Editing a minibinder against a SWIM zinc finger family protein

The starting design is a 71-residue, three-helix minibinder that lies across a helical surface of a SWIM zinc finger family protein from Lachnospiraceae. Every judgment about binding here rests on a predicted interface, with structures and outcomes alike computed rather than measured.

Target sequence, possibly one domain of the protein: MKLLNLASNRSFWRGIEYHHEKRVLSWNEIDKNCYQGKVKDSNEAVYNVKIDLEHPKKSTCDCPFAAGRKVICKHMVALCLGIFPEKEQQMLDYIEEQNQLYEQAYEQEMKEREVKEYVMGLTKAELREKLIRRMIDDLYD

Starting design: MSELLERYRRFFVLAFRFAERGDPGFRPMLRFLRAEMRREGYSEEIIRALESQSRDLAAAYAELERLRRER

The predicted pose of the binder on its target:
Amino acid sequence: MKLLNLASNRSFWRGIEYHHEKRVLSWNEIDKNCYQGKVKDSNEAVYNVKIDLEHPKKSTCDCPFAAGRKVICKHMVALCLGIFPEKEQQMLDYIEEQNQLYEQAYEQEMKEREVKEYVMGLTKAELREKLIRRMIDDLYD
Amino acid sequence: MSELLERYRRFFVLAFRFAERGDPGFRPMLRFLRAEMRREGYSEEIIRALESQSRDLAAAYAELERLRRER
């Protein structure tokens, strides 16, 4: 998952698209955790891709975006998913989990703001009454 | 709302959060989500409604983030 996490959002989702369109034409292992393959681009060019799963920034692609750069292009993402199709669902599950944590934090913050606004809007008499009620309730807990 | 539909809603919201931040990855992400919903048999009306609701929610997230930054 290191390589897939380093891709920009655009490269990641375009890579999934390429994988689903069956643009990974061939691949083979060249060393432990290192693979090469041929990926067909939408412009019909076929790019030579090498991915290193342990050191993703050593990955290469001769496409215009990645040639001579240390970036993860959509062709590298597509190749990774073509070799390990189970990683697609693993990434989707991970993204969903992280997004659910964000939504939960947002909802908690909004609930806390509502409580603060309610309390800040009470008069001194109202505050005292509610505190007394709470402290009395605590005696019988 | 079914568990699957709620999952699509969460992903649509995330895509529009990308759009609010100027991240061009939102476009292929939206294409993926629409394709998945069509494959599951959802009507275009349902997809469009979910997409619209999700865009509104993402805009609300962006507004809150802006207000927090301005404090």

Binder helix 1 follows the target helix bearing L92, D93, I95 and E96. Binder helix 2 covers target W13, R14, I16, E17 and H20, while helix 3 reaches target Y102, Y106, E109 and M110. Each step edits the working design, meaning the best binder so far.

Step 1 is R7S+E65Y. Binder R7 forms salt bridges with target D93 and E96, and binder E65 hydrogen-bonds to target Y102. The pair is expected to reduce affinity sharply and is dropped. The variant cannot be placed on the target with confidence. Losing a positive charge beside acidic residues is a plausible cause, but either edit could be responsible.

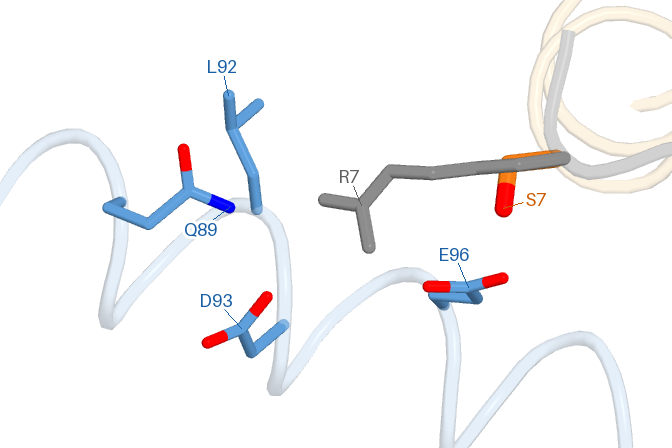
R7S overlaid on the working design's pose near target D93 and E96, with the old side chain gray, the new one orange and target residues blue. In every panel, a dashed line is a polar contact in that particular model; the text goes by what most predictions agree on, which may be fewer bonds.

Step 2 is F32M, at a binder ring that rests against target W13, I16, H20 and L92. Predicted affinity falls, so F32 stays. Methionine keeps the other contacts but no longer reaches target L92. The broad ring probably spans the two target helices better than a narrow, flexible chain does.

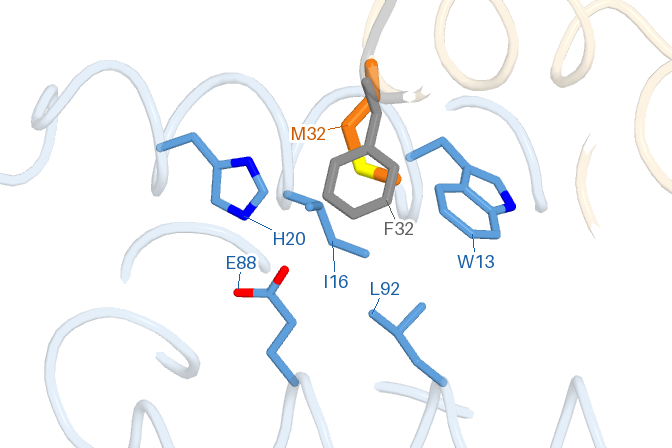
F32M among target W13, I16, H20 and L92.

Step 3 tries R31D. Binder R31 pairs with target E17 while lying close to the positive target R14. A large loss of affinity is expected, and the edit is set aside. Aspartate makes a salt bridge with target R14, but the binder shifts and its F32 leaves target L92. The new pairing apparently cannot make up for the lost E17 bridge and the altered fit.

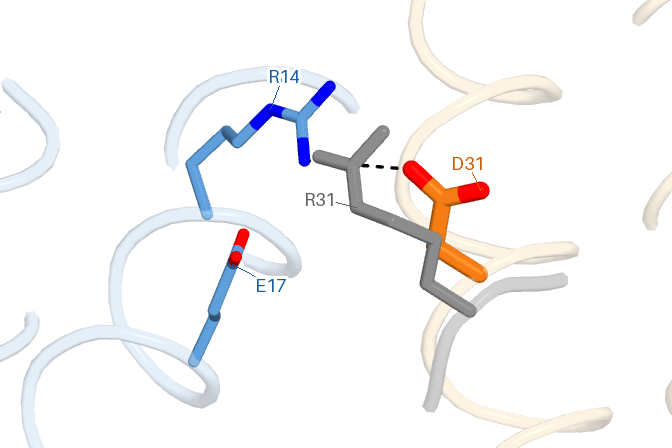
R31D beside target R14 and E17.

Step 4 is G25K, where the binder's glycine only grazes target N9, R10 and W13. This is expected to reduce affinity greatly, and glycine is retained. No reliable bound arrangement emerges. There may be too little room for a long side chain, and lysine would also bring positive charge toward target R10.

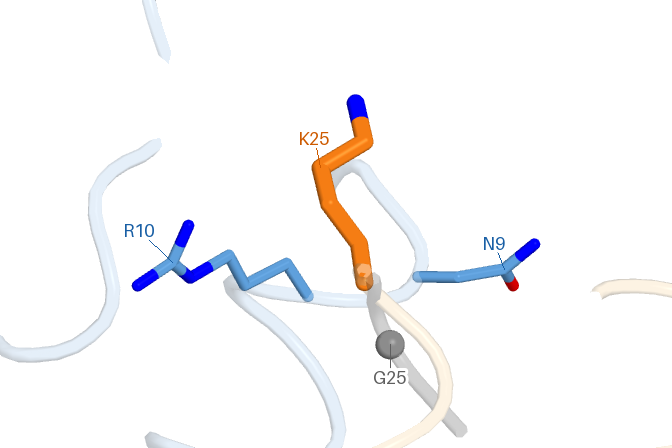
G25K near target N9 and R10.

Step 5 combines R10K+E36V. Binder R10 forms a salt bridge with target E96 and leans on target Q100, while binder E36 just brushes target H20. Predicted affinity is about level, leaving the working design unchanged. The lysine pairs with target E103 instead, and the valine finds no lasting partner. Trading one acidic partner for another may explain the even result.

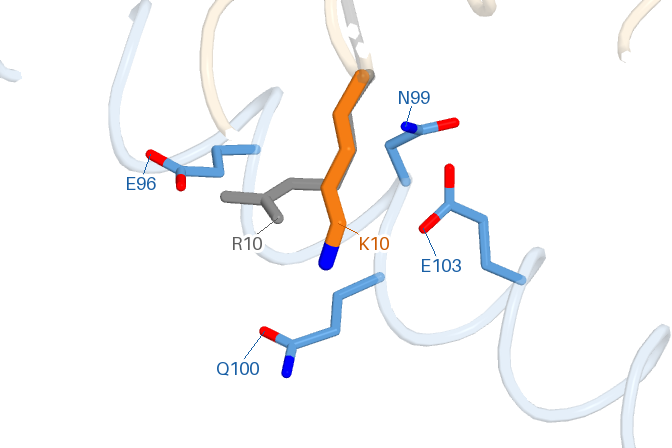
R10K with target E96, N99, Q100 and E103.

Step 6 is F18N, replacing a binder ring that lies against target N9. Little change in affinity is expected, and the edit is not adopted. Asparagine makes only glancing contact with target N9, which suggests that the ring gains little from this polar neighbor.

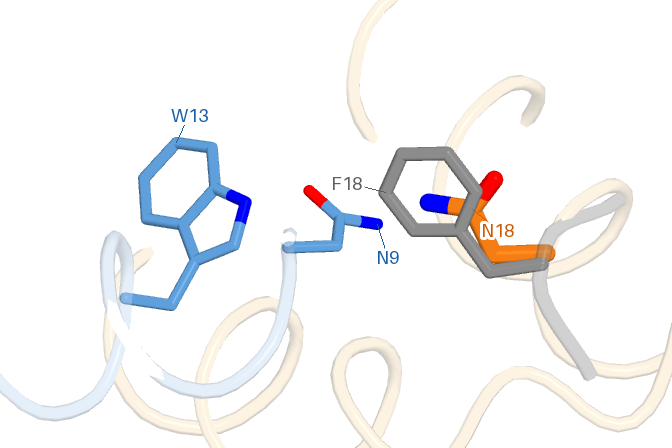
F18N near target N9 and W13.

Step 7 tries R7W, at the binder arginine that bridges to target D93 and E96. Expected affinity drops steeply, so R7 remains. The modelled placement is too uncertain to give new contacts. This single edit shows that the position matters, although the cause could be lost charge, added bulk or both.

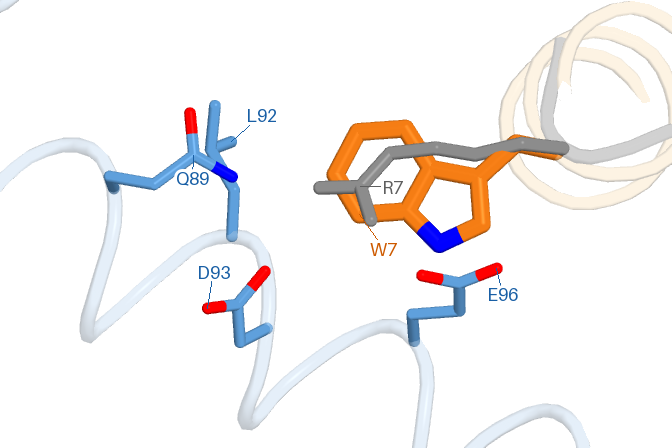
R7W overlaid on the working design's pose, with target Q89, L92, D93 and E96.

Step 8 is R10Y+P28L. Binder R10 meets target E96 and Q100, and binder P28 nestles against target W13 and R14. Together the edits are expected to reduce affinity severely, and neither is kept. The variant has no dependable docked position. Leucine might crowd a close approach, and tyrosine gives up a salt bridge, but their effects cannot be separated.

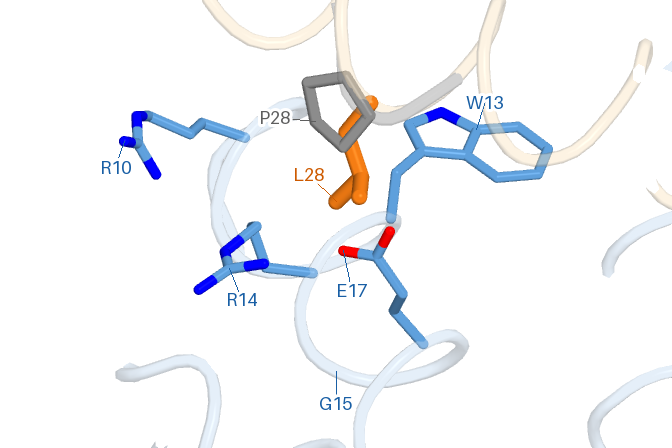
P28L overlaid on the working design's pose, near target R10, W13, R14 and E17.

Step 9 combines F11Y+D23E. Binder F11 sits against target L92, I95 and E96, and binder D23 hydrogen-bonds to target N9. Affinity is predicted to hold roughly steady, and the working design stands. Tyrosine keeps the ring's contacts, adds target W13 and hydrogen-bonds to the backbone of target L92. Glutamate hardly reaches target N9, and binder R7 and R17 lose polar links to target E96 and N99, respectively. Gains and losses may cancel.

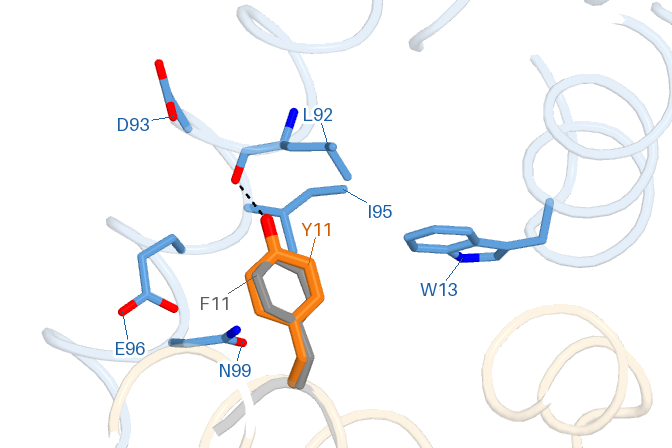
F11Y among target W13, L92, I95 and E96.

Step 10 is R31L, again at the binder arginine that pairs with target E17 near target R14. The prediction is for much lower affinity, and the edit is discarded. Leucine makes no consistent contact with the target. Both leucine and aspartate remove the like-charge encounter yet fare badly, so the E17 salt bridge probably outweighs that repulsion.

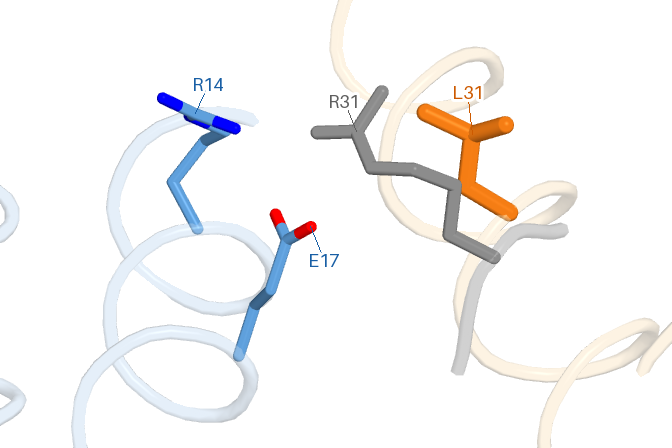
R31L beside target R14 and E17.

Step 11 is F11M+E36R. Binder F11 contacts target L92, I95 and E96, while binder E36 only skims target H20. The pair is expected to enhance affinity and becomes the working design. Methionine lies against target W13 and I95, the new arginine hydrogen-bonds to target Q89, and binder R7 loses its bridge to target E96. Arginine's longer reach may supply the gain, though this step alone cannot assign credit.

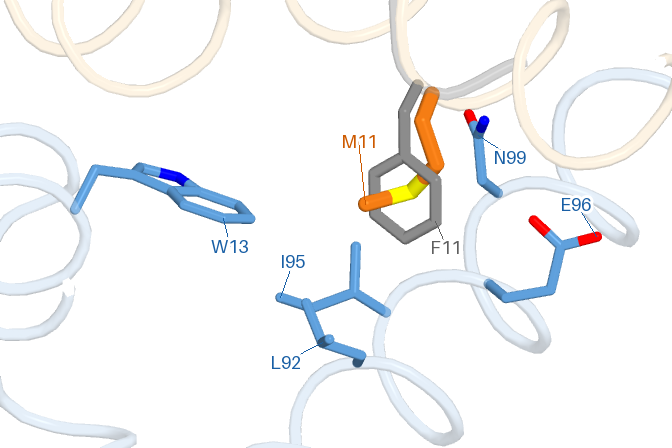
F11M among target W13, L92, I95 and E96.

Step 12 tries G25R+R68Y. Binder G25 lies at the fringe of target N9, R10 and W13, and binder R68 forms a salt bridge with target E109. Modelled affinity falls heavily, so both edits are dropped. No trustworthy placement results. The resemblance to G25K suggests crowding or charge repulsion at binder position 25, but removing the E109 bridge could contribute too.

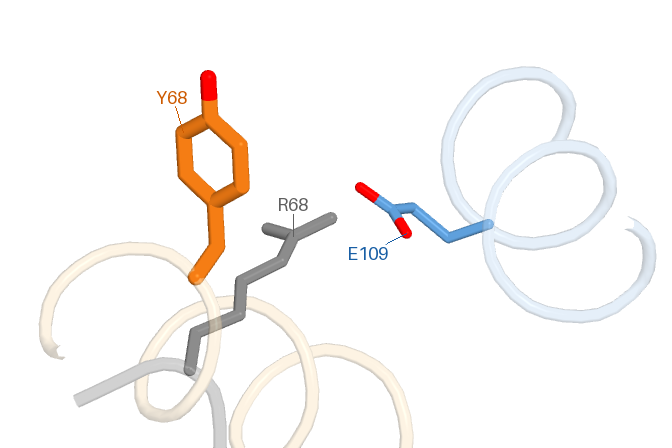
R68Y beside target E109.

Step 13 is R10Q. In the working design, binder R10 pairs with target E96, touches target Q100 and E103, and has a backbone hydrogen bond with target N99. The edit is expected to leave affinity much the same and is not carried forward. Glutamine preserves the backbone bond and hydrogen-bonds to target Q100, while binder R7 regains its bridge to target E96. These polar contacts seem to cover for the missing charge.

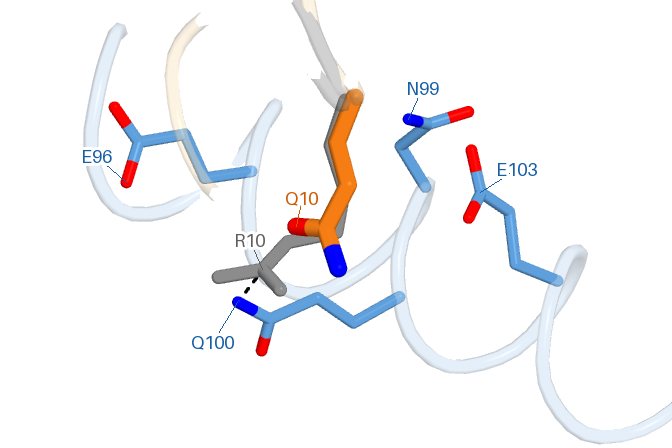
R10Q with target E96, N99, Q100 and E103.

Step 14 combines F18T+M29F. Binder F18 rests on target N9, and binder M29 on target W13. With no clear change in predicted affinity, the working design is retained. Threonine scarcely meets target N9, and the new phenylalanine takes over the contact with target W13. Binder position 18 again looks permissive, and either hydrophobic side chain appears to serve at 29.

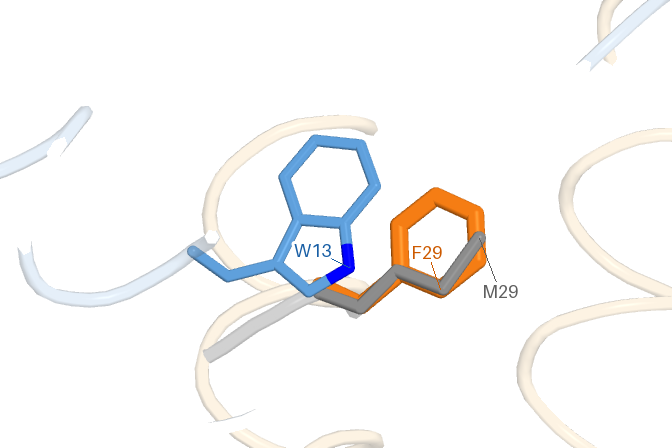
M29F against target W13.

Step 15 is M11F, restoring the original ring where binder M11 touches target W13 and I95. This is expected to enhance affinity, and the variant becomes the working design, still carrying R36. Phenylalanine keeps those contacts and extends to target L92 and E96. Elsewhere, binder Y61 gains a hydrogen bond to target E103, while some contacts with target N99 disappear. The ring probably fills this patch more fully, which implies that E36R drove the gain in step 11.

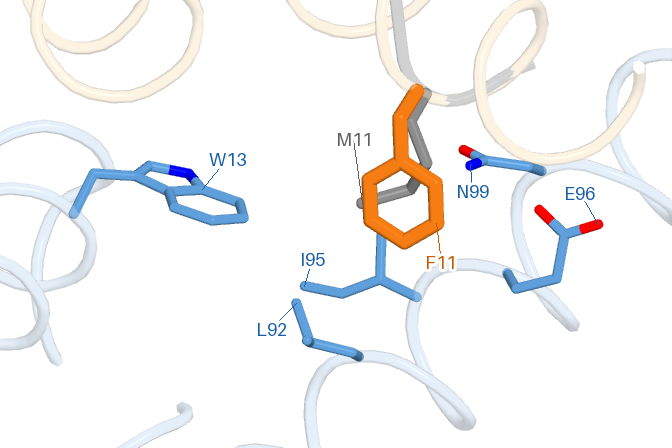
M11F among target W13, L92, I95 and E96.

Step 16 is R7F+R10G. Binder R7 bridges to target D93 and leans on target E96. Binder R10 pairs with that same E96 and lies along target N99, Q100 and E103. The pair is expected to reduce affinity and is not kept. Phenylalanine still touches target E96, and glycine makes a backbone hydrogen bond with target N99, but the salt bridges vanish, as does the bond from binder R36 to target Q89. Poorer charge matching is a likely reason, with neither edit isolated.

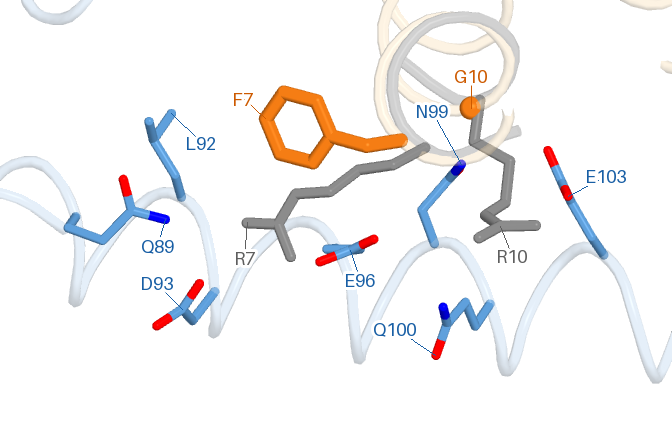
R7F+R10G along target D93, E96, N99, Q100 and E103.

The best design overall is the one from step 15: MSELLERYRRFFVLAFRFAERGDPGFRPMLRFLRARMRREGYSEEIIRALESQSRDLAAAYAELERLRRER

It differs from the start only by E36R, so its higher predicted affinity can be credited to that edit. Its interface is modelled with confidence.

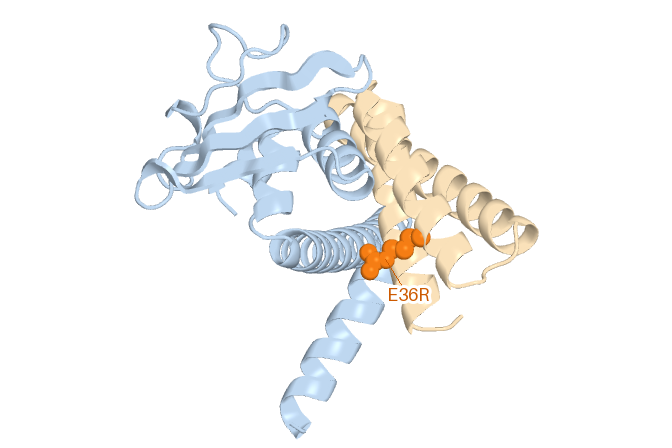
The whole final complex, with the target pale blue, the binder pale orange and the E36R side chain as orange spheres.

The predictions favor a binder with aromatic rings at positions 11 and 32, covering the hydrophobic surface formed by target W13, I16, L92 and I95. Phenylalanine does better than methionine at both, and tyrosine appears tolerated at 11, though it is tried only alongside another edit. Around this core they favor long, positively charged side chains that reach polar partners: binder R7 to target D93, binder R31 to target E17 and binder R36 to target Q89. On helix 3, binder Y61, L64 and R68 extend the interface over target Y106 and E109, but their individual worth is untested.

The predictions leave more freedom at binder position 10, where lysine and glutamine appear acceptable, at 18, which needs no ring, and at 29, where phenylalanine seems able to replace methionine. They disfavor giving up binder R7 or R31 for the residues tried, even to relieve a nearby like charge at 31. They also disfavor long, positive side chains at binder position 25. Keeping binder G25 and, less certainly, P28 compact appears to suit the close approach to target W13.